Nanobody recognition of a DUF7668 domain

An arginine in a loop of the DUF7668 domain-containing protein from Myxococcota stood out in an otherwise acid-rich site. It offered a partner a positive charge, hydrogen-bonding groups and a long side chain to lie against.

The target sequence was: MDVKLMGQVRRLIEDLAAGRYAAIAADGRAGRLTEAELRTAVEQYGRTLVPMPSDGERLVAIHEQTSQPDAVTLDVPLWTREEGRSDLTLSVTAIKQGEAYTVEVDDLHVL

The binder began as this nanobody: QVQLQESGGGSVQPGGSLTLSCAASGYTFSRYSMGWFRQAPGKENEGVAAISHNGRYTTYADSVKGRFTISRDNAKDTVYLRMNSLKPEDTAIYYCASQLLYLGFGGNPDYWGQGTQVTVSS

The predicted pose of the binder on its target:
Amino acid sequence: MDVKLMGQVRRLIEDLAAGRYAAIAADGRAGRLTEAELRTAVEQYGRTLVPMPSDGERLVAIHEQTSQPDAVTLDVPLWTREEGRSDLTLSVTAIKQGEAYTVEVDDLHVL
Amino acid sequence: QVQLQESGGGSVQPGGSLTLSCAASGYTFSRYSMGWFRQAPGKENEGVAAISHNGRYTTYADSVKGRFTISRDNAKDTVYLRMNSLKPEDTAIYYCASQLLYLGFGGNPDYWGQGTQVTVSS
């Protein structure tokens, strides 16, 4: 995993765990969701999100998109205070722009 | 006005096939996951199949795995349930449902259809 990409994923999770939905939406990381939709999705799950632990990066799954060569899809497991590793998984689209990545939420799903 | 309109229900003999359709209108269908649920007389509503907004994820109830296939056509705002090898226990009213996020059979769908009857009997 590219260190810069993982850094963007961790920052997104930290903002979600801190409830900074407005910041996520304002800088384009909410993807197809509005701020309100993102807030509702996280809050309806009813657990307390925490940052990804240091060894959690090994659980991130990467899928290439054949229709968009600069983009990948990530399945990012989430952690909660109540569960540890949660059944809740964040789907992320990452787009490479030069040496940087932009990340955005695509979906939240439960296994 | 959001509408989900199921069609394709009917009566078939055991081992038969049906394809249900659910036509969506009044909202941006391609932003939503879709699910099929069913309710038999005297039974609780149960999830049958679900599909994410872009089709990447699908979920099936154990009782229908290998027999039923969910698919969607976002250009036609329609979700489908192809049902093969039908059994008497598949007899139910089938409902399509729409939910912003893909939560499988969990969550609380935003919109529901009116239902279509499927009857499997000799």

All structures and binding outcomes described here came from computation rather than experiment. Residues are numbered sequentially along each chain, not by an antibody scheme. Each mutant was made from, and compared with, the best design up to that point, called the reference.

In the starting model, binder R31 in CDR1 engaged that arginine, target R32, and the helix residue E37. In CDR2, H53 also met target R32, while R56 and Y57 lay against the target's strands. CDR3 placed L100 and L101 by target L33 and the helix, and Y102 against target H109.

The binder was first altered by L100->K, and its predicted grip on the target loosened. The leucine had rested on target L33 and E37, with its backbone hydrogen-bonded to R32. Lysine might have paired with E37, but the mutant could not be placed reliably. Lost nonpolar packing, or a positive charge near R32, may have been responsible.

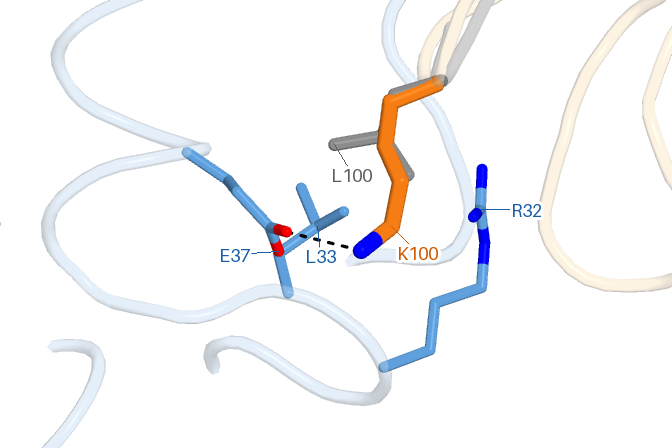
Binder L100->K beside target R32, L33 and E37, with the old side chain gray, the new one orange and target residues blue. Dashes in these pictures mark polar contacts in a single prediction; the discussion ignores those that don't recur across predictions.

The mutant combining Y57->D, L100->F and L101->P performed worse than the reference in the predictions. Binder Y57 had hydrogen-bonded to target D75 and S91, and the leucines had covered L33, E37 and A41. No dependable arrangement emerged. Aspartate could have repelled D75 and proline could have distorted CDR3, but their effects were not separated.

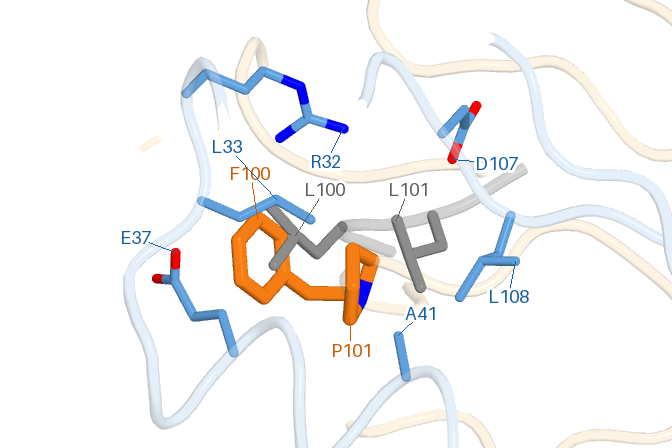
Binder L101->P and L100->F with target R32, L33, E37 and A41.

L100->Y, Y102->W and L103->F in the binder were expected to lower affinity. Y102 had lain against target H109 and made a backbone hydrogen bond to D107, while L103 only grazed the stretch from target L108 to V110. Every replacement was larger, so crowding was plausible, although the modelled complex was too uncertain to show it.

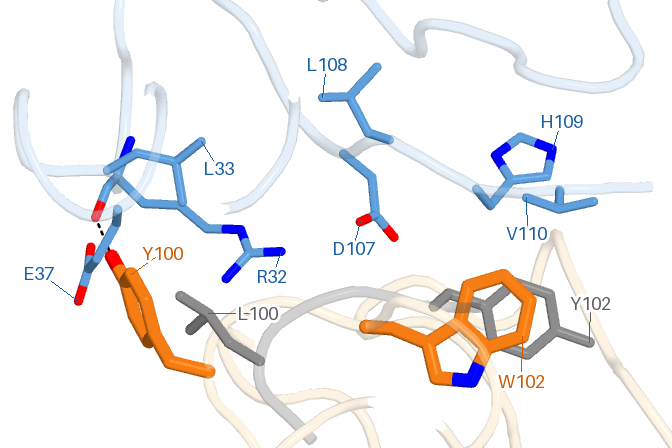
Binder L100->Y and Y102->W with target L33, E37, D107 and H109.

With H53->N, Y57->L and Y102->I, the binder's computed hold weakened. H53 had hydrogen-bonded to target R32 and D106, and both tyrosines had leaned on H109. Removing these rings together may have left too little support, but the mutant had no trustworthy placement and no single mutation could be blamed.

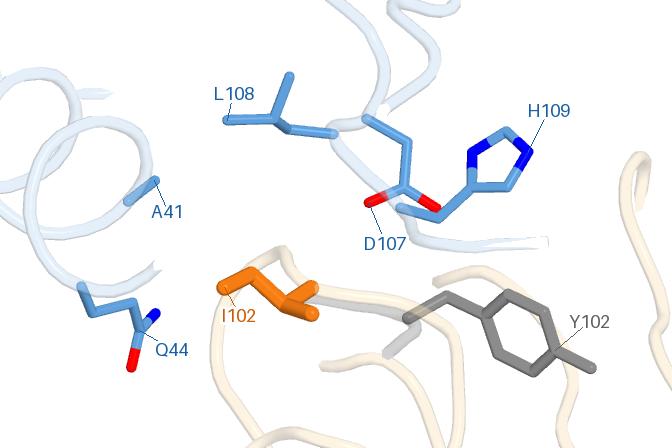
Binder Y102->I with target D107, L108 and H109.

The mutant carrying T28->N, R56->H and L103->Y was predicted to perform on par with the reference. Histidine gave up the arginine's salt bridge to target D75 and its packing against H63 and T73. The new tyrosine settled against target A41 and L88 and hydrogen-bonded to the A41 backbone, while binder position 28 made no lasting contact in either form. Gain and loss may have cancelled, and the starting design remained the reference.

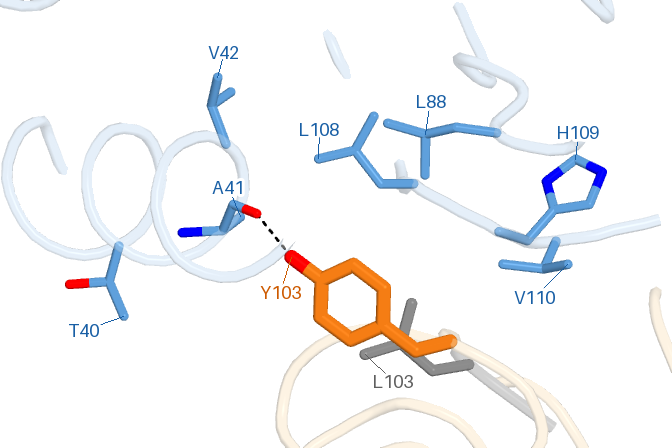
Binder L103->Y with target A41, L88 and L108.

S33->A, Y102->I and N108->E were expected to raise affinity greatly, and this mutant became the reference. Binder position 102 exchanged its contacts with target D107 and H109 for a hydrogen bond between its main chain and that of V110. Binder positions 33 and 108 had no persistent target contact before or after. L100 lost its backbone bond to target R32, and L101 left target A41, suggesting that CDR3 had shifted to favor main-chain pairing. Y102->I had also appeared in a weaker mutant, so any benefit from it had to be read with its accompanying mutations.

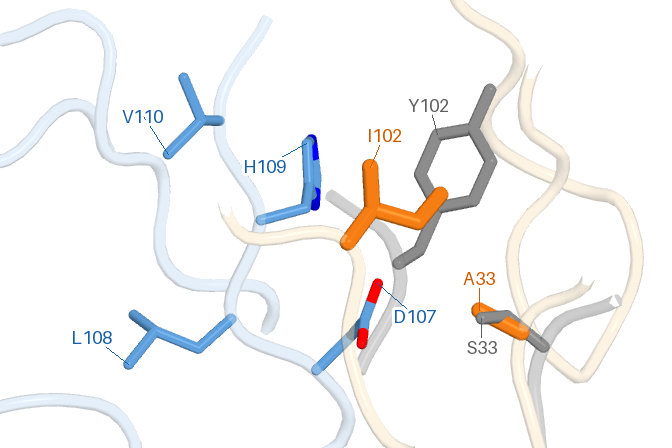
Binder Y102->I and S33->A with target D107, L108, H109 and V110.

The binder was next altered by Y57->L, which tightened its modelled grip and was carried forward. In the reference, the tyrosine had hydrogen-bonded to target D75 and rested on D75, S91 and H109. Leucine lay against H109 and L111 instead. Binder R56 also gained a hydrogen bond to target S91, and L103 reached target H109. Nonpolar contact and these adjustments apparently outweighed the lost bond.

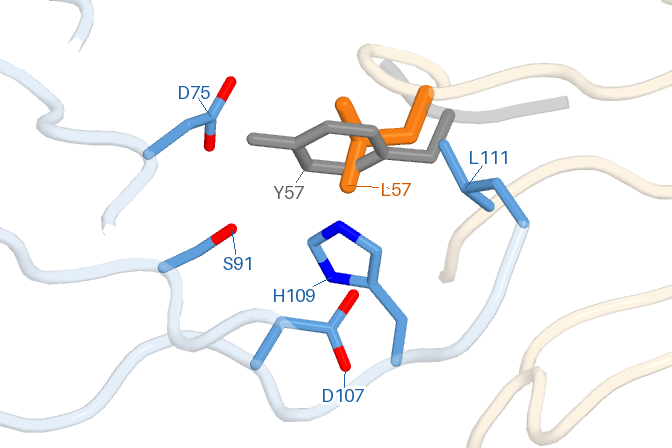
Binder Y57->L with target D75, S91, H109 and L111.

The mutant with H53->Y, L57->Y and G104->R outperformed the reference in the predictions and replaced it. Y53 kept a hydrogen bond to target D106, lost the one to R32, and spread its ring across R32, D106 and D107. The restored Y57 bonded to target D75 while retaining H109 and L111. R104 merely brushed target V110, with which the glycine had shared a main-chain hydrogen bond. Elsewhere, binder L101 gained target L33, L103 moved from H109 to A41 and L108, and R56 lost its links to D75 and S91. Broader packing may have paid for the lost polar contacts, but the gain belonged to the combination.

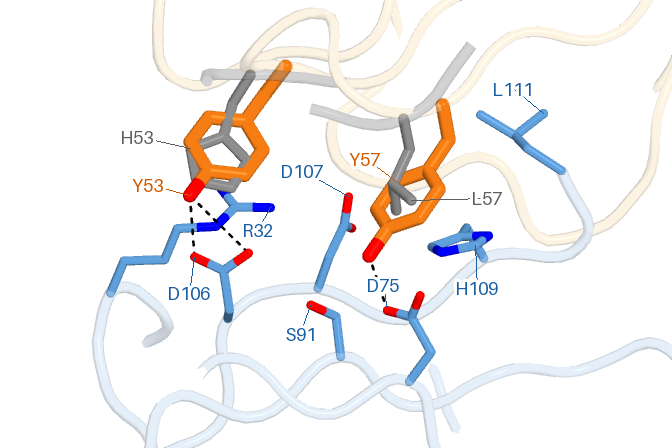
Binder L57->Y and H53->Y with target R32, D75, D106, D107 and H109.

Y53->G in the binder was expected to lower affinity sharply. Glycine removed both the ring that covered target R32, D106 and D107 and the hydrogen bond to D106, and no well-defined complex remained. This single mutation suggested that the side chain was an anchor, though added loop flexibility could also have contributed.

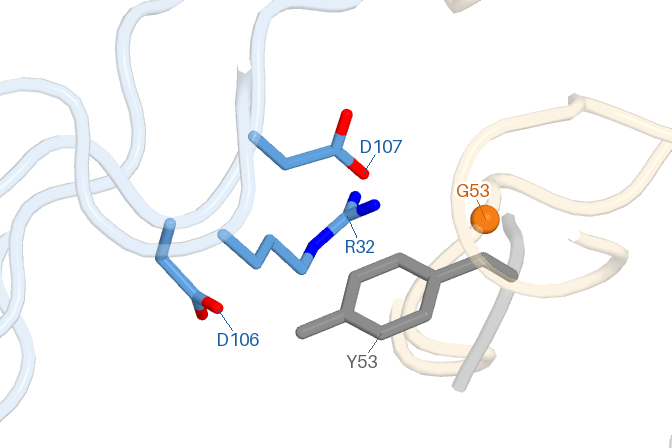
Binder Y53->G with target R32, D106 and D107.

After Y53->H, I102->R and L103->Y, the predicted grip was much looser. Binder I102 had rested on target L111, and L103 on A41 and L108. A charge and a bulkier ring may have suited these nonpolar partners poorly, while the ring at position 53 shrank. The mutant's placement was too doubtful to distinguish these causes.

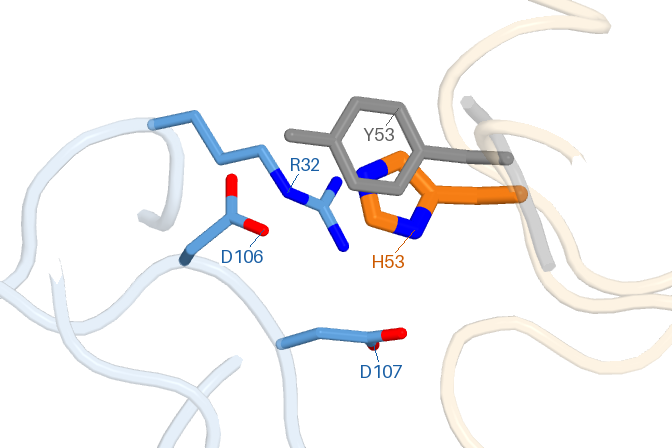
Binder Y53->H with target R32, D106 and D107.

The mutant bearing R31->T, Y53->H and R56->H was computed to perform far worse than the reference. Threonine preserved the bond from its own backbone to target R32, but lost the arginine's salt bridge to E37 and its bond to the R32 backbone. H56 let go of target T73, and binder T59 and I102 came away from L111, although L101 gained D107. Since H53 still engaged target R32, D106 and D107, the lost arginines seemed likely contributors.

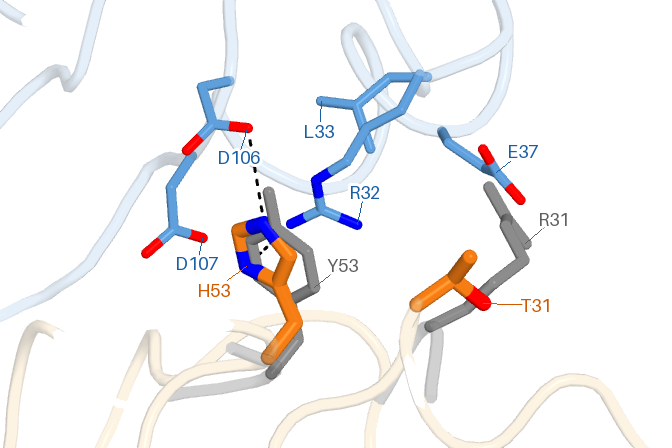
Binder Y53->H and R31->T with target R32, E37, D106 and D107.

I51->G was expected to leave affinity about intact, and was not retained. Isoleucine and glycine alike only skimmed target L111, so this CDR2 side chain appeared to contribute little to recognition.

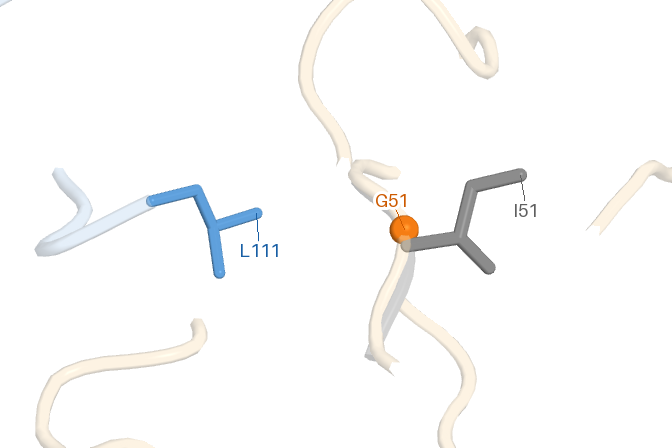
Binder I51->G with target L111.

The neighboring position was altered by S52->Y, and the modelled grip loosened greatly. Serine had made only glancing contact with target D107 and L111, and the mutant found no convincing fit. The large ring probably lacked room, since even a residue with little contact can occupy a confined space.

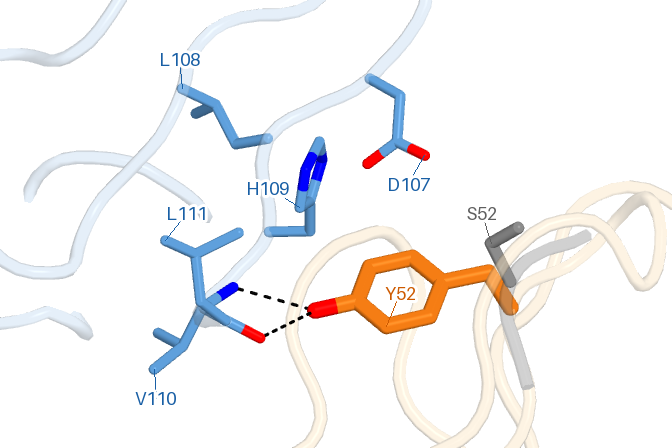
Binder S52->Y with target D107, H109 and L111.

The mutant combining Y57->T, L100->M and I102->E fared far worse than the reference in the predictions. Y57 had spanned target D75, H109 and L111, L100 had touched E37, and I102 had lain against L111. The new arrangement was unresolved. A short threonine and a charged glutamate could both have eroded the nonpolar cover around L111.

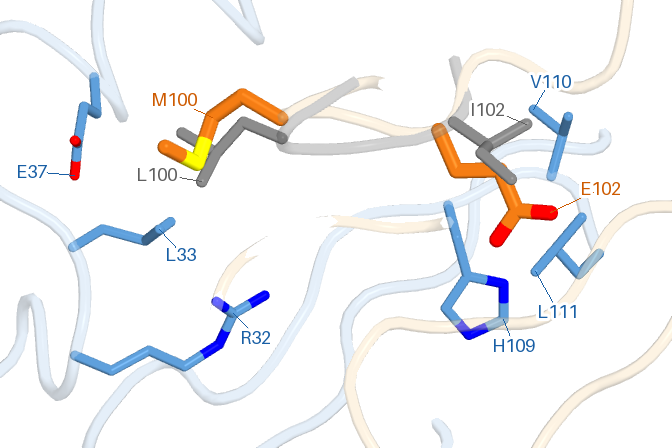
Binder I102->E and L100->M, laid onto the reference's pose, with target E37, V110 and L111.

R31->K in the binder was expected to lower affinity. Lysine retained the salt bridge to target E37 and the bond from its own backbone to R32, but lost the hydrogen bond to the R32 backbone. Positive charge alone therefore seemed insufficient. Arginine's branched guanidinium group can address a carboxylate and a backbone carbonyl together more readily than lysine's amine.

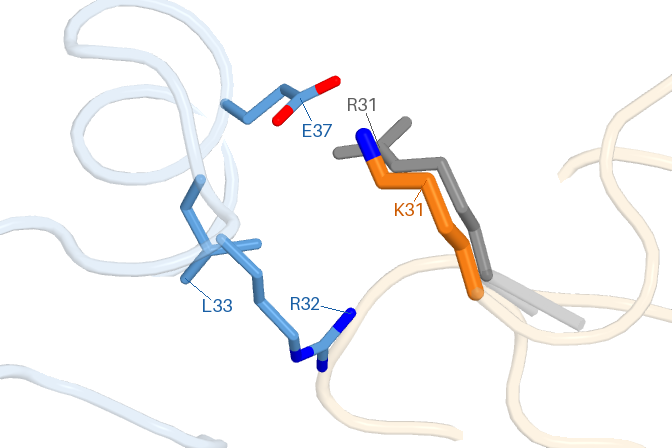
Binder R31->K with target R32, L33 and E37.

With A50->L, L100->R and L103->E, the binder's computed hold became far weaker. A50 had sat at the fringe of target L111, L100 against E37, and L103 against A41 and L108. No reliable structure was obtained. Glutamate was an unlikely match for that nonpolar patch, and arginine echoed the earlier lysine at position 100, but crowding at position 50 was also possible.

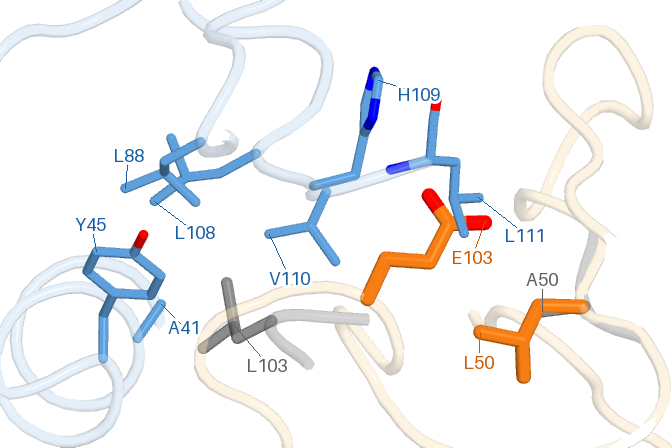
Binder L103->E and A50->L, laid onto the reference's pose, with target A41, L108 and L111.

The mutant with R56->K, L101->M and L103->V was predicted to perform about as well as the reference, which was kept. Methionine extended from target L33 to A41, D107 and L108, and valine added Q44, Y45 and L88 to the leucine's contacts. Lysine lost the hydrogen bond to target T73 and scarcely reached it. The wider packing either offset that loss or added little.

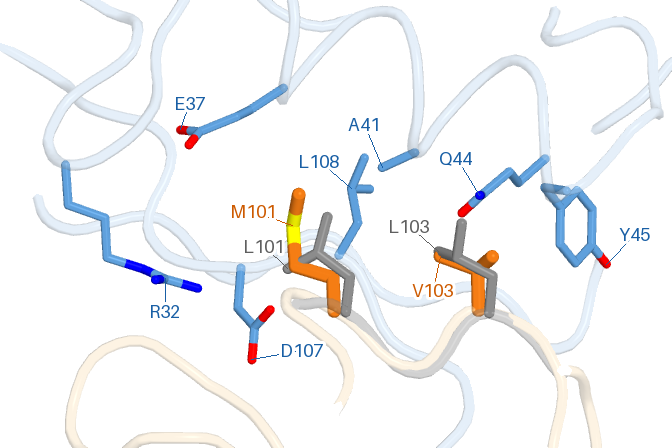
Binder L103->V and L101->M with target A41, Q44, Y45, D107 and L108.

R31->I, L101->V and I102->L were expected to reduce affinity greatly. I31 kept only its backbone bond to target R32, and V101 touched A41 in place of L33. L102 lay against target Y45, H109 and V110, and its main-chain partner changed from V110 to L108. Binder T59 and L103 lost their packing. The missing salt bridge to E37 and a displaced CDR3 could each have contributed.

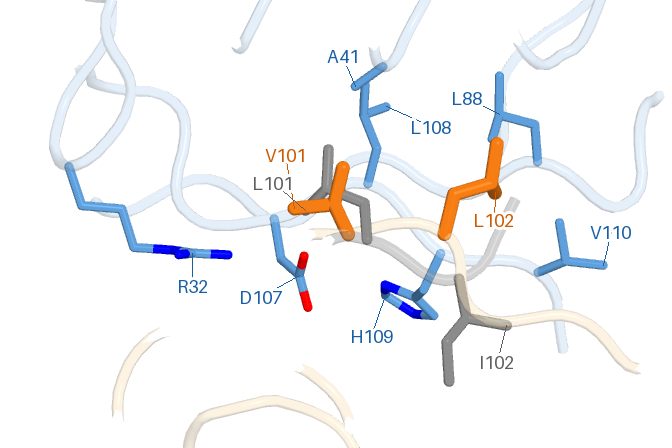
Binder I102->L and L101->V with target A41, L108, H109 and V110.

The best design overall was thus the reference established by H53->Y, L57->Y and G104->R. It differed from the start by S33->A, H53->Y, Y102->I, G104->R and N108->E, position 57 having returned to tyrosine. Its interface was modelled with confidence, and its predicted binding was far better than that of the starting nanobody.

Its sequence was: QVQLQESGGGSVQPGGSLTLSCAASGYTFSRYAMGWFRQAPGKENEGVAAISYNGRYTTYADSVKGRFTISRDNAKDTVYLRMNSLKPEDTAIYYCASQLLILRFGGEPDYWGQGTQVTVSS

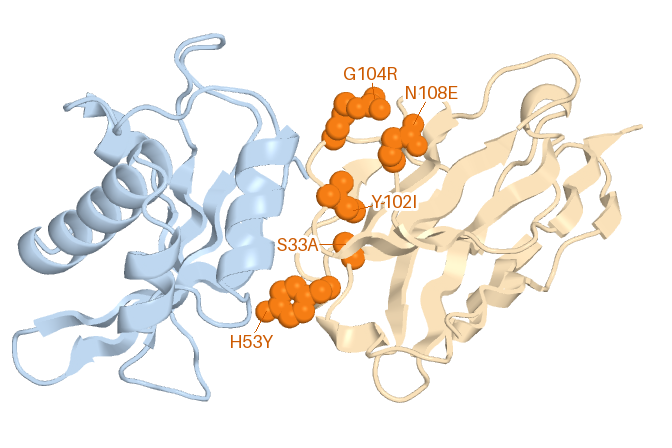
The whole final complex, with the target pale blue, the binder pale orange and side chains that differ from the start as orange spheres.

The predictions favored a binder that held target R32 and its acidic neighbors through positions 31 and 53. Arginine suited position 31, linking the R32 backbone to E37, and tyrosine suited position 53, covering R32, D106 and D107. At binder position 57, either leucine or tyrosine could cover target H109 and L111, with leucine preferred in the only direct comparison. Binder T59 added contact with L111, while R56, bonded to T73, appeared more replaceable.

In CDR3, the predictions favored aliphatic side chains at positions 100 to 103, facing target L33, E37, A41, L108 and L111, with the main chain of I102 paired to target V110. They disfavored lysine at binder positions 31 and 100, glycine at 53 and a bulky ring at 52. Combinations that put charge at 102 or 103, or several large aromatics into CDR3, also fared poorly.